# Side-chain swaps in a minibinder for cobalt-precorrin-8 methylmutase

The target is cobalt-precorrin-8 methylmutase from *Methanothermobacter thermautotrophicus*.

Target sequence: MMGASTGQGYEIARKSREIVRELISEDISSLGPAEVAIVERIVHSTADPEYARITEFSQGFVDEALRSLRSSGGILTDIEMVRAGISHPSRCYIREPAVRELAEKRDITRAAASMEYAASQGFRGIVVIGNAPTALMKVIELTLEGLMDARAVIGVPVGFVGAAESKEALRGTEIPHMITRGPKGGTPVAVAAANALIALSKDKEV

Starting binder sequence: SKYGISLEEAKEKLKQYGPNEKEVMKKVVNLLEKGEKEELKKVLKVLIAYLDLKYGKMAEVLNDEIEKVIKEGTEESYEKLKELIEENFEIN

The predicted pose of the binder on its target:
Amino acid sequence: MMGASTGQGYEIARKSREIVRELISEDISSLGPAEVAIVERIVHSTADPEYARITEFSQGFVDEALRSLRSSGGILTDIEMVRAGISHPSRCYIREPAVRELAEKRDITRAAASMEYAASQGFRGIVVIGNAPTALMKVIELTLEGLMDARAVIGVPVGFVGAAESKEALRGTEIPHMITRGPKGGTPVAVAAANALIALSKDKEV
Amino acid sequence: SKYGISLEEAKEKLKQYGPNEKEVMKKVVNLLEKGEKEELKKVLKVLIAYLDLKYGKMAEVLNDEIEKVIKEGTEESYEKLKELIEENFEIN
């Protein structure tokens, strides 16, 4: 919907955005315009207005994410489905043979090992976690240890085991981030947030 | 859709394999491990439509591999699809 290129397609996308904005108006009243754009895209993508209540942004998250995108920072994802949905070149290392070997060696998940691998390759940029709490925890660890230059983190893993805890851990750091509280998150949320930032990055710089 | 059913119709058909997405994916992984070729063809035709309708472009790599399993059904294709499902969904 957000990628419509025809006049009719543009008008449909505009009307959908207006409908979503009305549904969540109270919940977004304290957010800046860029944060509103992110939340609206998430709600539109999921058809779930609760995301307006549970989505949280650290101070400076949008500014750091946009600065990264505009200075050739990369985008790293925990899983292939998130990478496939992002409208900008992005990387997912989970299927690299070296990542499988590293996961076995470290006795950690392949998702977590893919973050360690990316750090070893000199990754700098936005990290998008749409599924794996263990990948999010590894990004936190690597970034706080100075081993990864995670300029901003979209931390929205989904589920009842580990997801909420990993997002609370991210919230407790100085790493620029957004999260969704509780078990809600997932691939559509991660993709919507990343694509909102990509779209914002193409606006004239402020 | 190109599969002739709606998202809600696909969800309804998938209920016979599990009460939600996660349990459906667990069942599909089990069928892949056992090489249940005929049941895989049935469930994967519905699953590919579900994934396309719900996830669109996000599911393109997964659906490409589903098509390979439906068409060829080799042990290699089963293993690749199993890995993709396990990597992209919370089934453990």
């Amino acid at each position: 919907m957000m990628g419509a290129s025809t006049g009719q397609g543009y008008e449909i996308a505009r009307k959908s955005r207006e409908i979503v904005r009305e549904l969540i108006s109270e919940d977004i009243s304290s957010l800046g315009p860029a944060e509103v754009a992110i939340v609206e895209r998430i709600v539109h993508s999921t058809a779930d207005p609760e995301y307006a209540r549970i989505t949280e942004f650290s101070q400076g998250f949008v500014d750091e994410a946009l600065r990264s995108l505009r200075s050739s920072g990369g985008i790293l994802t925990d899983i292939e489905m998130v990478r496939a949905g992002i409208s900008h070149p992005s990387r997912c290392y989970i299927r690299e043979p070296a990542v499988r070997e590293l996961a076995e060696k470290r006795d950690i998940t392949r998702a977590a090992a893919s973050m360690e691998y990316a750090a070893s390759q000199g990754f700098r940029g936005i990290v998008v976690i749409g599924n794996a709490p263990t990948a999010l925890m590894k990004v936190i660890e690597l970034t706080l240890e100075g081993l990864m230059d995670a300029r901003a983190v979209i931390g929205v893993p989904v589920g009842f085991v580990g997801a909420a805890e990993s997002k609370e851990a991210l919230r407790g750091t100085e790493i620029p981030h957004m999260i969704t509280r509780g078990p809600k998150g997932g691939t559509p949320v991660a993709v919507a947030a990343a694509n909102a930032l990509i779209a914002l990055s193409k606006d004239k710089e402020v | 859709s190109k599969y002739g059913i709606s998202l809600e119709e696909a969800k309804e058909k998938l209920k016979q394999y599990g009460p939600n997405e996660k349990e459906v994916m667990k069942k599909v992984v089990n069928l892949l491990e056992k090489g249940e070729k005929e049941e895989l063809k049935k469930v994967l035709k519905v699953l590919i439509a579900y994934l396309d309708l719900k996830y669109g472009k996000m599911a393109e790599v997964l659906n490409d591999e589903i098509e390979k399993v439906i068409k060829e059904g080799t042990e290699e294709s089963y293993e690749k699809l199993k890995e993709l499902i396990e990597e992209n969904f919370e089934i453990n």

All structures and binding outcomes here are computed predictions, not laboratory measurements.

## Glu90Asn

Binder loop residue Glu90 grazes target Asn131, Pro133, Val158 and Gly159. What does a shorter, uncharged side chain do?

Prediction: The swap is beneficial, and this mutant becomes the working design. Asn90 only brushes target Asn131, so added contact does not explain the gain. Shedding charge beside a largely nonpolar patch may help.

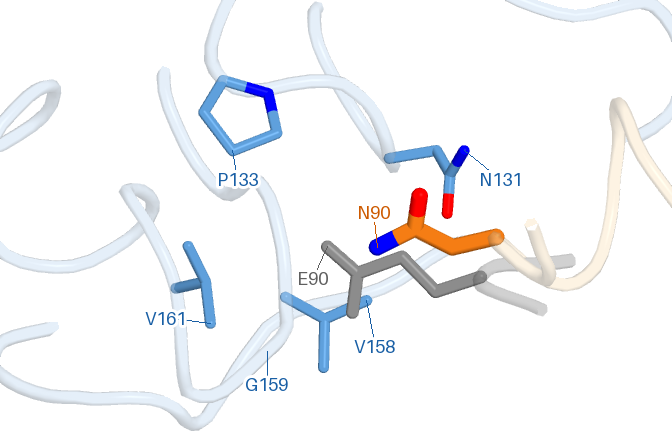
Glu90Asn, with the old side chain gray, the new one orange, and target residues including Asn131 and Val158 blue. These views use one predicted model apiece and draw its polar contacts as dashes; a bond that most other predictions lack is treated as absent in the text.

## Val61Arg

Val61, on binder helix 4, rests against target Glu80. How does a long, positive arginine fare here?

Prediction: It is strongly deleterious. The binder docks differently, with Arg61 hydrogen-bonding to the backbone of target Val158 and touching Val161. Arginine is probably too large for the original site.

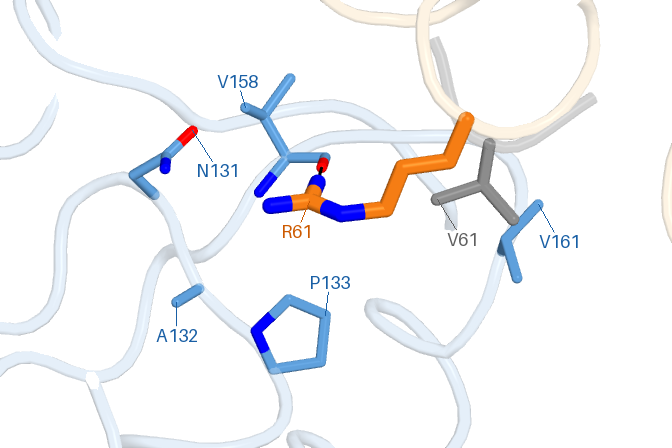
Val61Arg, with target Asn131, Val158 and Val161.

## Leu62Ile

Leu62, also on binder helix 4, lightly touches target Met81. Does its isomer behave differently?

Prediction: The swap is neutral and is not kept. Ile62 packs against target Met81, and binder Asn90 gains a hydrogen bond to the target's Val158 backbone, without evident benefit.

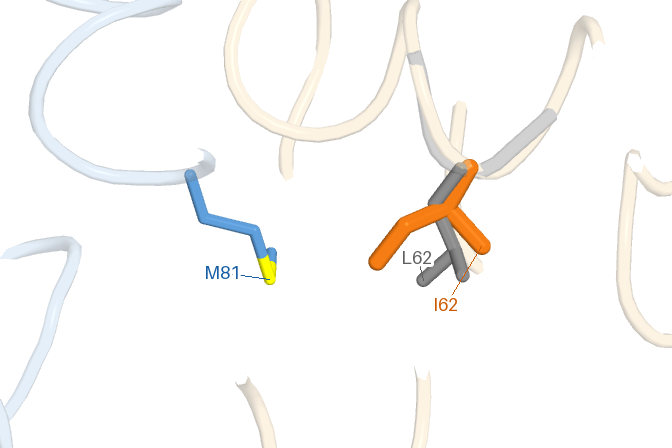
Leu62Ile, with target Met81.

## Lys57Val

Lys57 on binder helix 4 skims target Ala84 and Ile86. What happens with valine?

Prediction: The effect is strongly deleterious, and the binder cannot be placed reliably. Lysine's faint contacts do not explain this, though valine's low helix propensity might contribute.

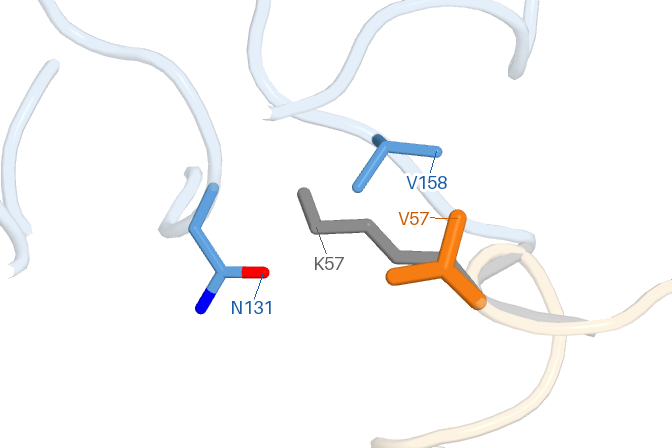
Lys57Val, with target Asn131 and Val158.

## Asn88Val

Asn88 on binder helix 5 lies against target Ile79 and Met81 and hydrogen-bonds to the Met81 backbone. How does a nonpolar side chain compare?

Prediction: Valine is strongly deleterious, leaving the binding mode uncertain. Its side chain cannot hydrogen-bond, which suggests that the link to the target backbone matters.

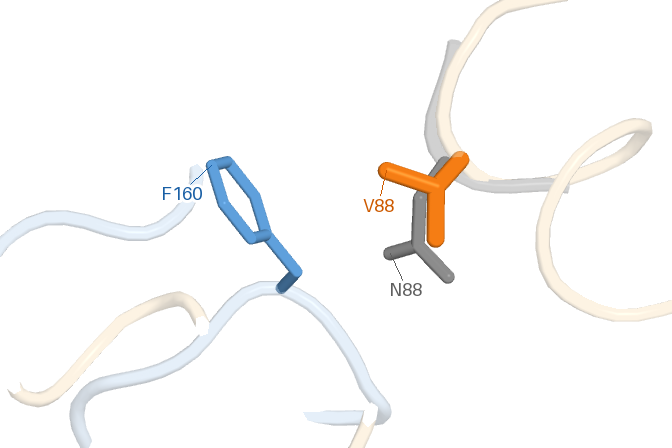
Asn88Val, with target Phe160.

## Met58Ala/Asn90Glu

Met58 on binder helix 4 contacts target Met81, Gly85, Thr187, Pro188 and Val191, while binder Asn90 brushes target Asn131. What follows from trimming the first and reverting the second?

Prediction: Together they are slightly deleterious. Ala58 retains only target Met81, and Glu90 meets target Ala132. Binder Tyr55 gains contact with target Thr187, as do binder Val61 and Leu62 with target Met81, but binder Glu83 loses its salt bridge to target Arg100. The reversion could account for the decline, so alanine may cost little.

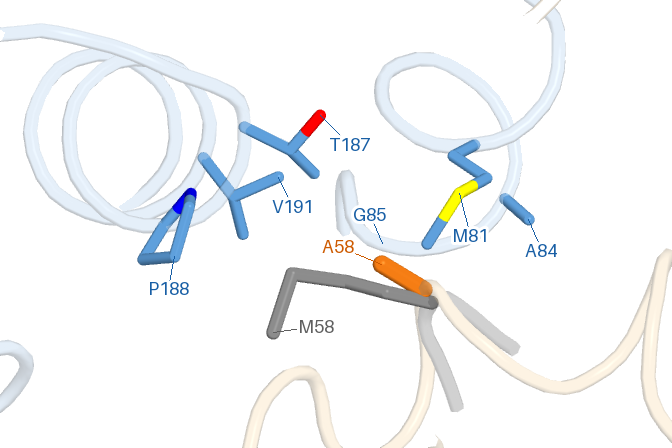
Met58Ala, with target Met81, Thr187, Pro188 and Val191.

## Met58Leu

Binder Met58 spans the mostly nonpolar patch between target Met81 and Val191. What does the similarly sized leucine do there?

Prediction: This mutant is strongly deleterious and has no dependable docked position. A branched side chain may fit poorly where flexible, unbranched methionine can adapt.

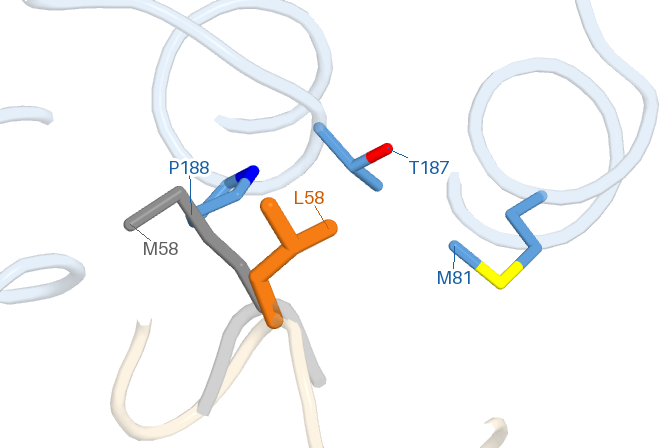
Met58Leu, with target Met81, Thr187 and Pro188.

## Met58Ala/Val61Glu

Binder Met58 covers that same patch, and binder Val61 touches target Glu80. How does alanine at 58 combine with glutamate at 61?

Prediction: The combination is strongly deleterious. Ala58 keeps only target Met81, while Glu61 forms a salt bridge with target Arg95 but sits near the negative target Glu80. Binder Leu84 leaves target Arg95, and target Arg110 trades binder Glu87 for Glu83 and Glu86. Given the milder earlier Ala58 mutant, repulsion at Glu61 is a plausible cause, though that swap is not tested alone.

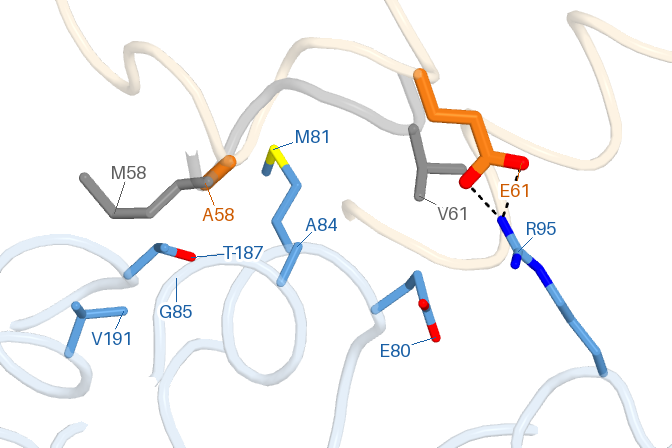
Met58Ala/Val61Glu, with target Glu80, Met81 and Arg95.

## Glu65Ile/Lys80Glu

Glu65 on binder helix 4 has no lasting target contact, and Lys80 on helix 5 lies near target Arg95. What comes of swapping both?

Prediction: The pair is slightly beneficial and joins the working design. Binder Glu80 forms a salt bridge with target Arg95, while Ile65 makes no steady contact. Packing is lost between binder Met58 and target Pro188, and between binder Glu87 and target Arg110. Turning repulsion into attraction may explain the gain, but neither swap is isolated.

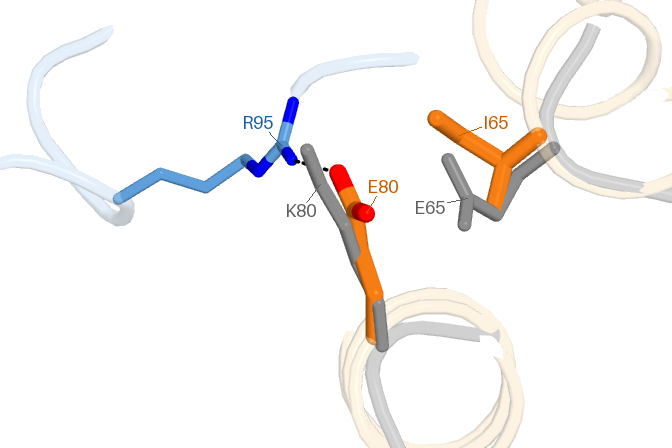
Glu65Ile/Lys80Glu, with target Arg95.

## Leu62Ile with Ile65 and Glu80 present

Binder Leu62 still grazes target Met81. How does isoleucine fare in this background?

Prediction: Again it is neutral, and leucine stays. Ile62 settles against target Met81 as binder Met58 loses that contact, possibly an even trade. Binder Glu87 and Asn90 gain packing with target Arg110 and Val158, respectively.

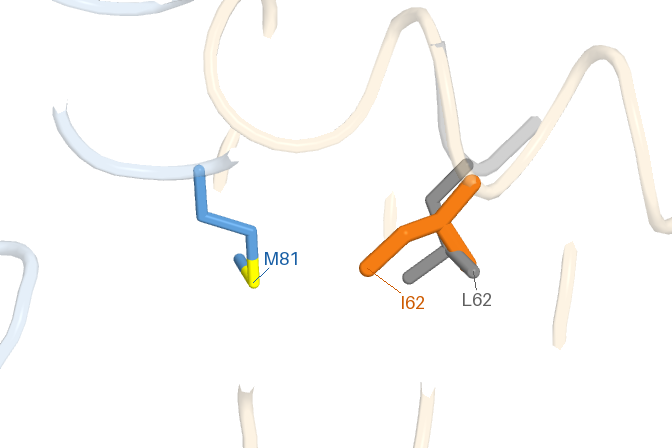
Leu62Ile, shown with target Met81.

## Glu36Asp

Glu36, in a binder loop, makes no persistent target contact. Does shortening it matter?

Prediction: The change is neutral and is not adopted. Asp36 keeps the charge and likewise lacks a target partner, which probably explains the result, although some contacts shift elsewhere.

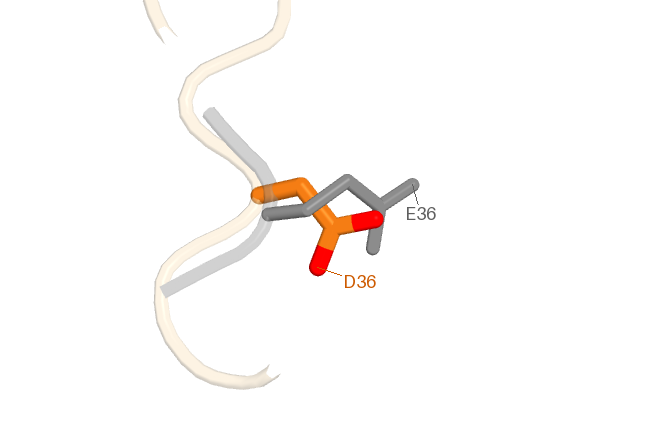
Glu36Asp, with no target residue near enough to draw.

## Val61Leu

Binder Val61 sits against target Glu80. What does a somewhat larger hydrophobic residue do?

Prediction: Leucine is deleterious. It touches target Arg95 as well as Glu80, and binder Lys57, Glu87 and Asn90 also gain packing. These contacts do not explain the loss, but every replacement tried here is longer than valine, suggesting limited room.

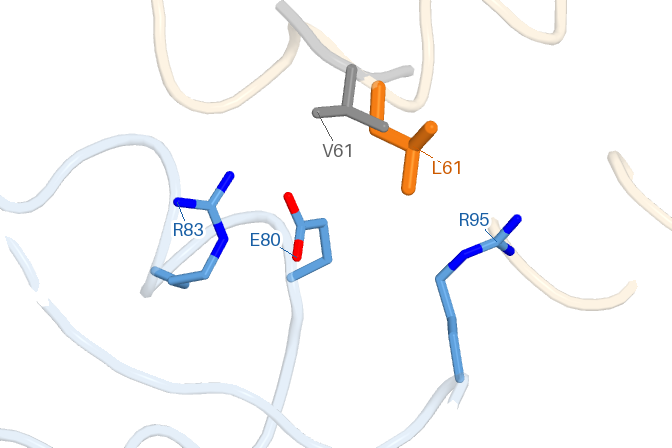
Val61Leu, with target Glu80, Arg83 and Arg95.

## Met58Ile

Binder Met58 now contacts target Met81, Gly85, Thr187 and Val191. How does isoleucine compare?

Prediction: It is strongly deleterious, and no trustworthy docking emerges. As with leucine, branching is the likely problem, since being hydrophobic is evidently not enough.

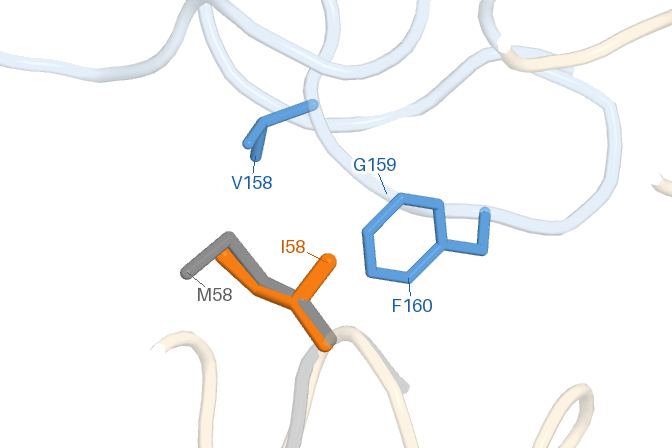
Met58Ile, with target Val158, Gly159 and Phe160.

## Glu87His

Glu87 on binder helix 5 touches target Ile94, forms a salt bridge with target Arg110, and hydrogen-bonds through its own backbone to target Asn131. What does histidine change?

Prediction: The swap is deleterious. The binder shifts position, and His87 rests on target Ala132 instead. Losing the negative charge opposite target Arg110 is the probable cause.

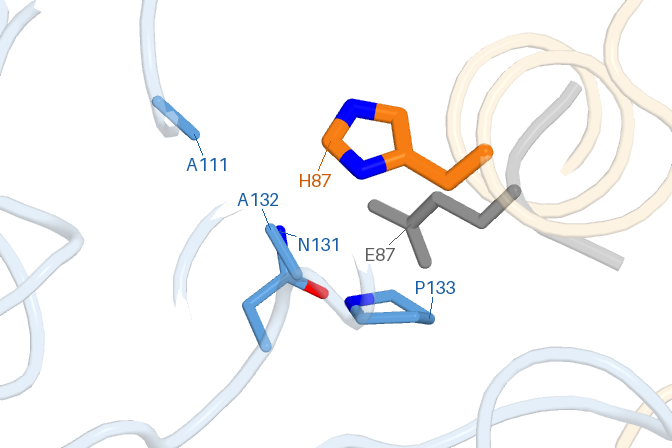
Glu87His, with target Ala111, Asn131 and Ala132.

## Glu87Trp

Binder Glu87 engages target Ile94, Arg110 and Asn131. What happens with a large aromatic side chain?

Prediction: Tryptophan is strongly deleterious, and the binder's placement becomes unreliable. It cannot form the salt bridge, and its bulk may add crowding.

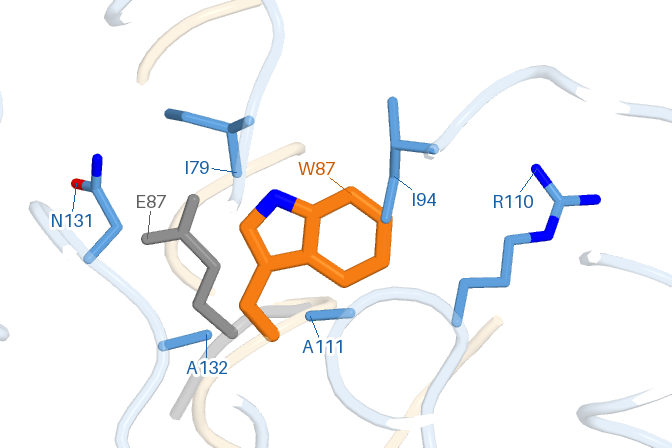
Glu87Trp, with target Ile94, Arg110 and Asn131.

## Asn88His

Binder Asn88 touches target Ile79 and Met81 and hydrogen-bonds to the latter's backbone. How does a polar ring fare?

Prediction: Histidine is slightly beneficial and enters the working design. It preserves those contacts, packs against target Glu80 and hydrogen-bonds to that residue's backbone too. The ring seems to cover more surface while retaining the polar link.

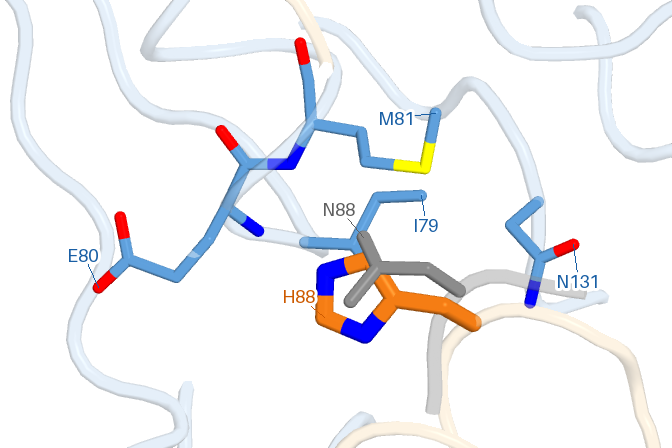
Asn88His, with target Ile79, Glu80 and Met81.

## Met58Ala/His88Asn

Binder Met58 contacts target Met81, Thr187 and Val191, while binder His88 engages target Ile79, Glu80 and Met81. What results from trimming one and reverting the other?

Prediction: The pair is neutral and is not kept. Ala58 only skims target Met81, Ala84, Gly85 and Thr187, and Asn88 loses target Glu80, which binder Leu84 now touches. Binder Asn90 loses its hydrogen bond to the target's Val158 backbone. Alanine again appears tolerable at 58, though it is never tested alone.

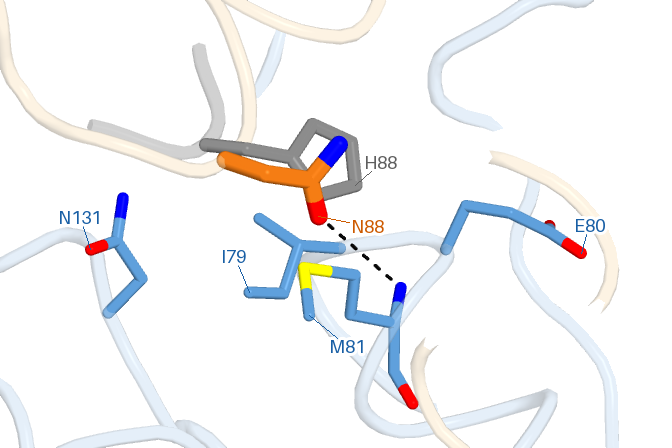
His88Asn, with target Ile79, Glu80 and Met81.

## Glu65Ile/Lys80Glu/Asn88His/Glu90Asn

The best design in the series carries these four swaps. It is predicted to be far better than the start, with a confidently modelled interface.

Final binder sequence: SKYGISLEEAKEKLKQYGPNEKEVMKKVVNLLEKGEKEELKKVLKVLIAYLDLKYGKMAEVLNDIIEKVIKEGTEESYEELKELIEEHFNIN

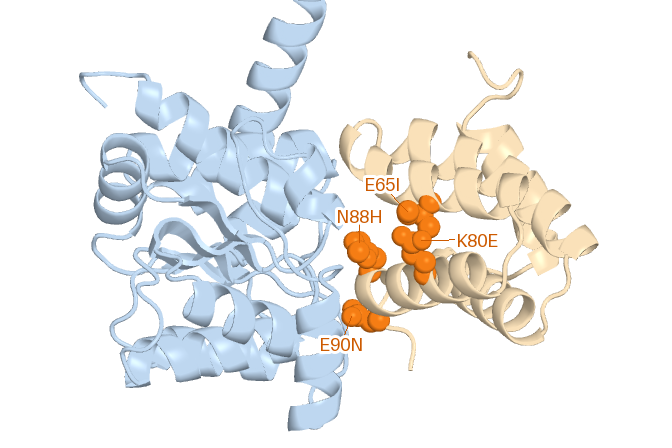
The final complex, with the target pale blue, the binder pale orange, and side chains that differ from the start as orange spheres.

## What this target wants from a binder

The predictions favor an interface carried mainly by binder helices 4 and 5. Binder Tyr55, from helix 3, joins Met58 on the nonpolar patch around target Met81. Position 58 suits methionine and appears to accept alanine, while position 61 favors compact valine against target Glu80.

Along binder helix 5, the favored design sets Glu80, Glu83 and Glu87 opposite target Arg95, Arg100 and Arg110, respectively, with the clearest evidence for Glu87. Position 88 favors a side chain that hydrogen-bonds to the target backbone, histidine slightly more than asparagine. At loop position 90, asparagine is preferred to glutamate.

The predictions argue against valine at binder positions 57 and 88, leucine or isoleucine at 58, longer or charged residues at 61, and aromatic rings in place of Glu87.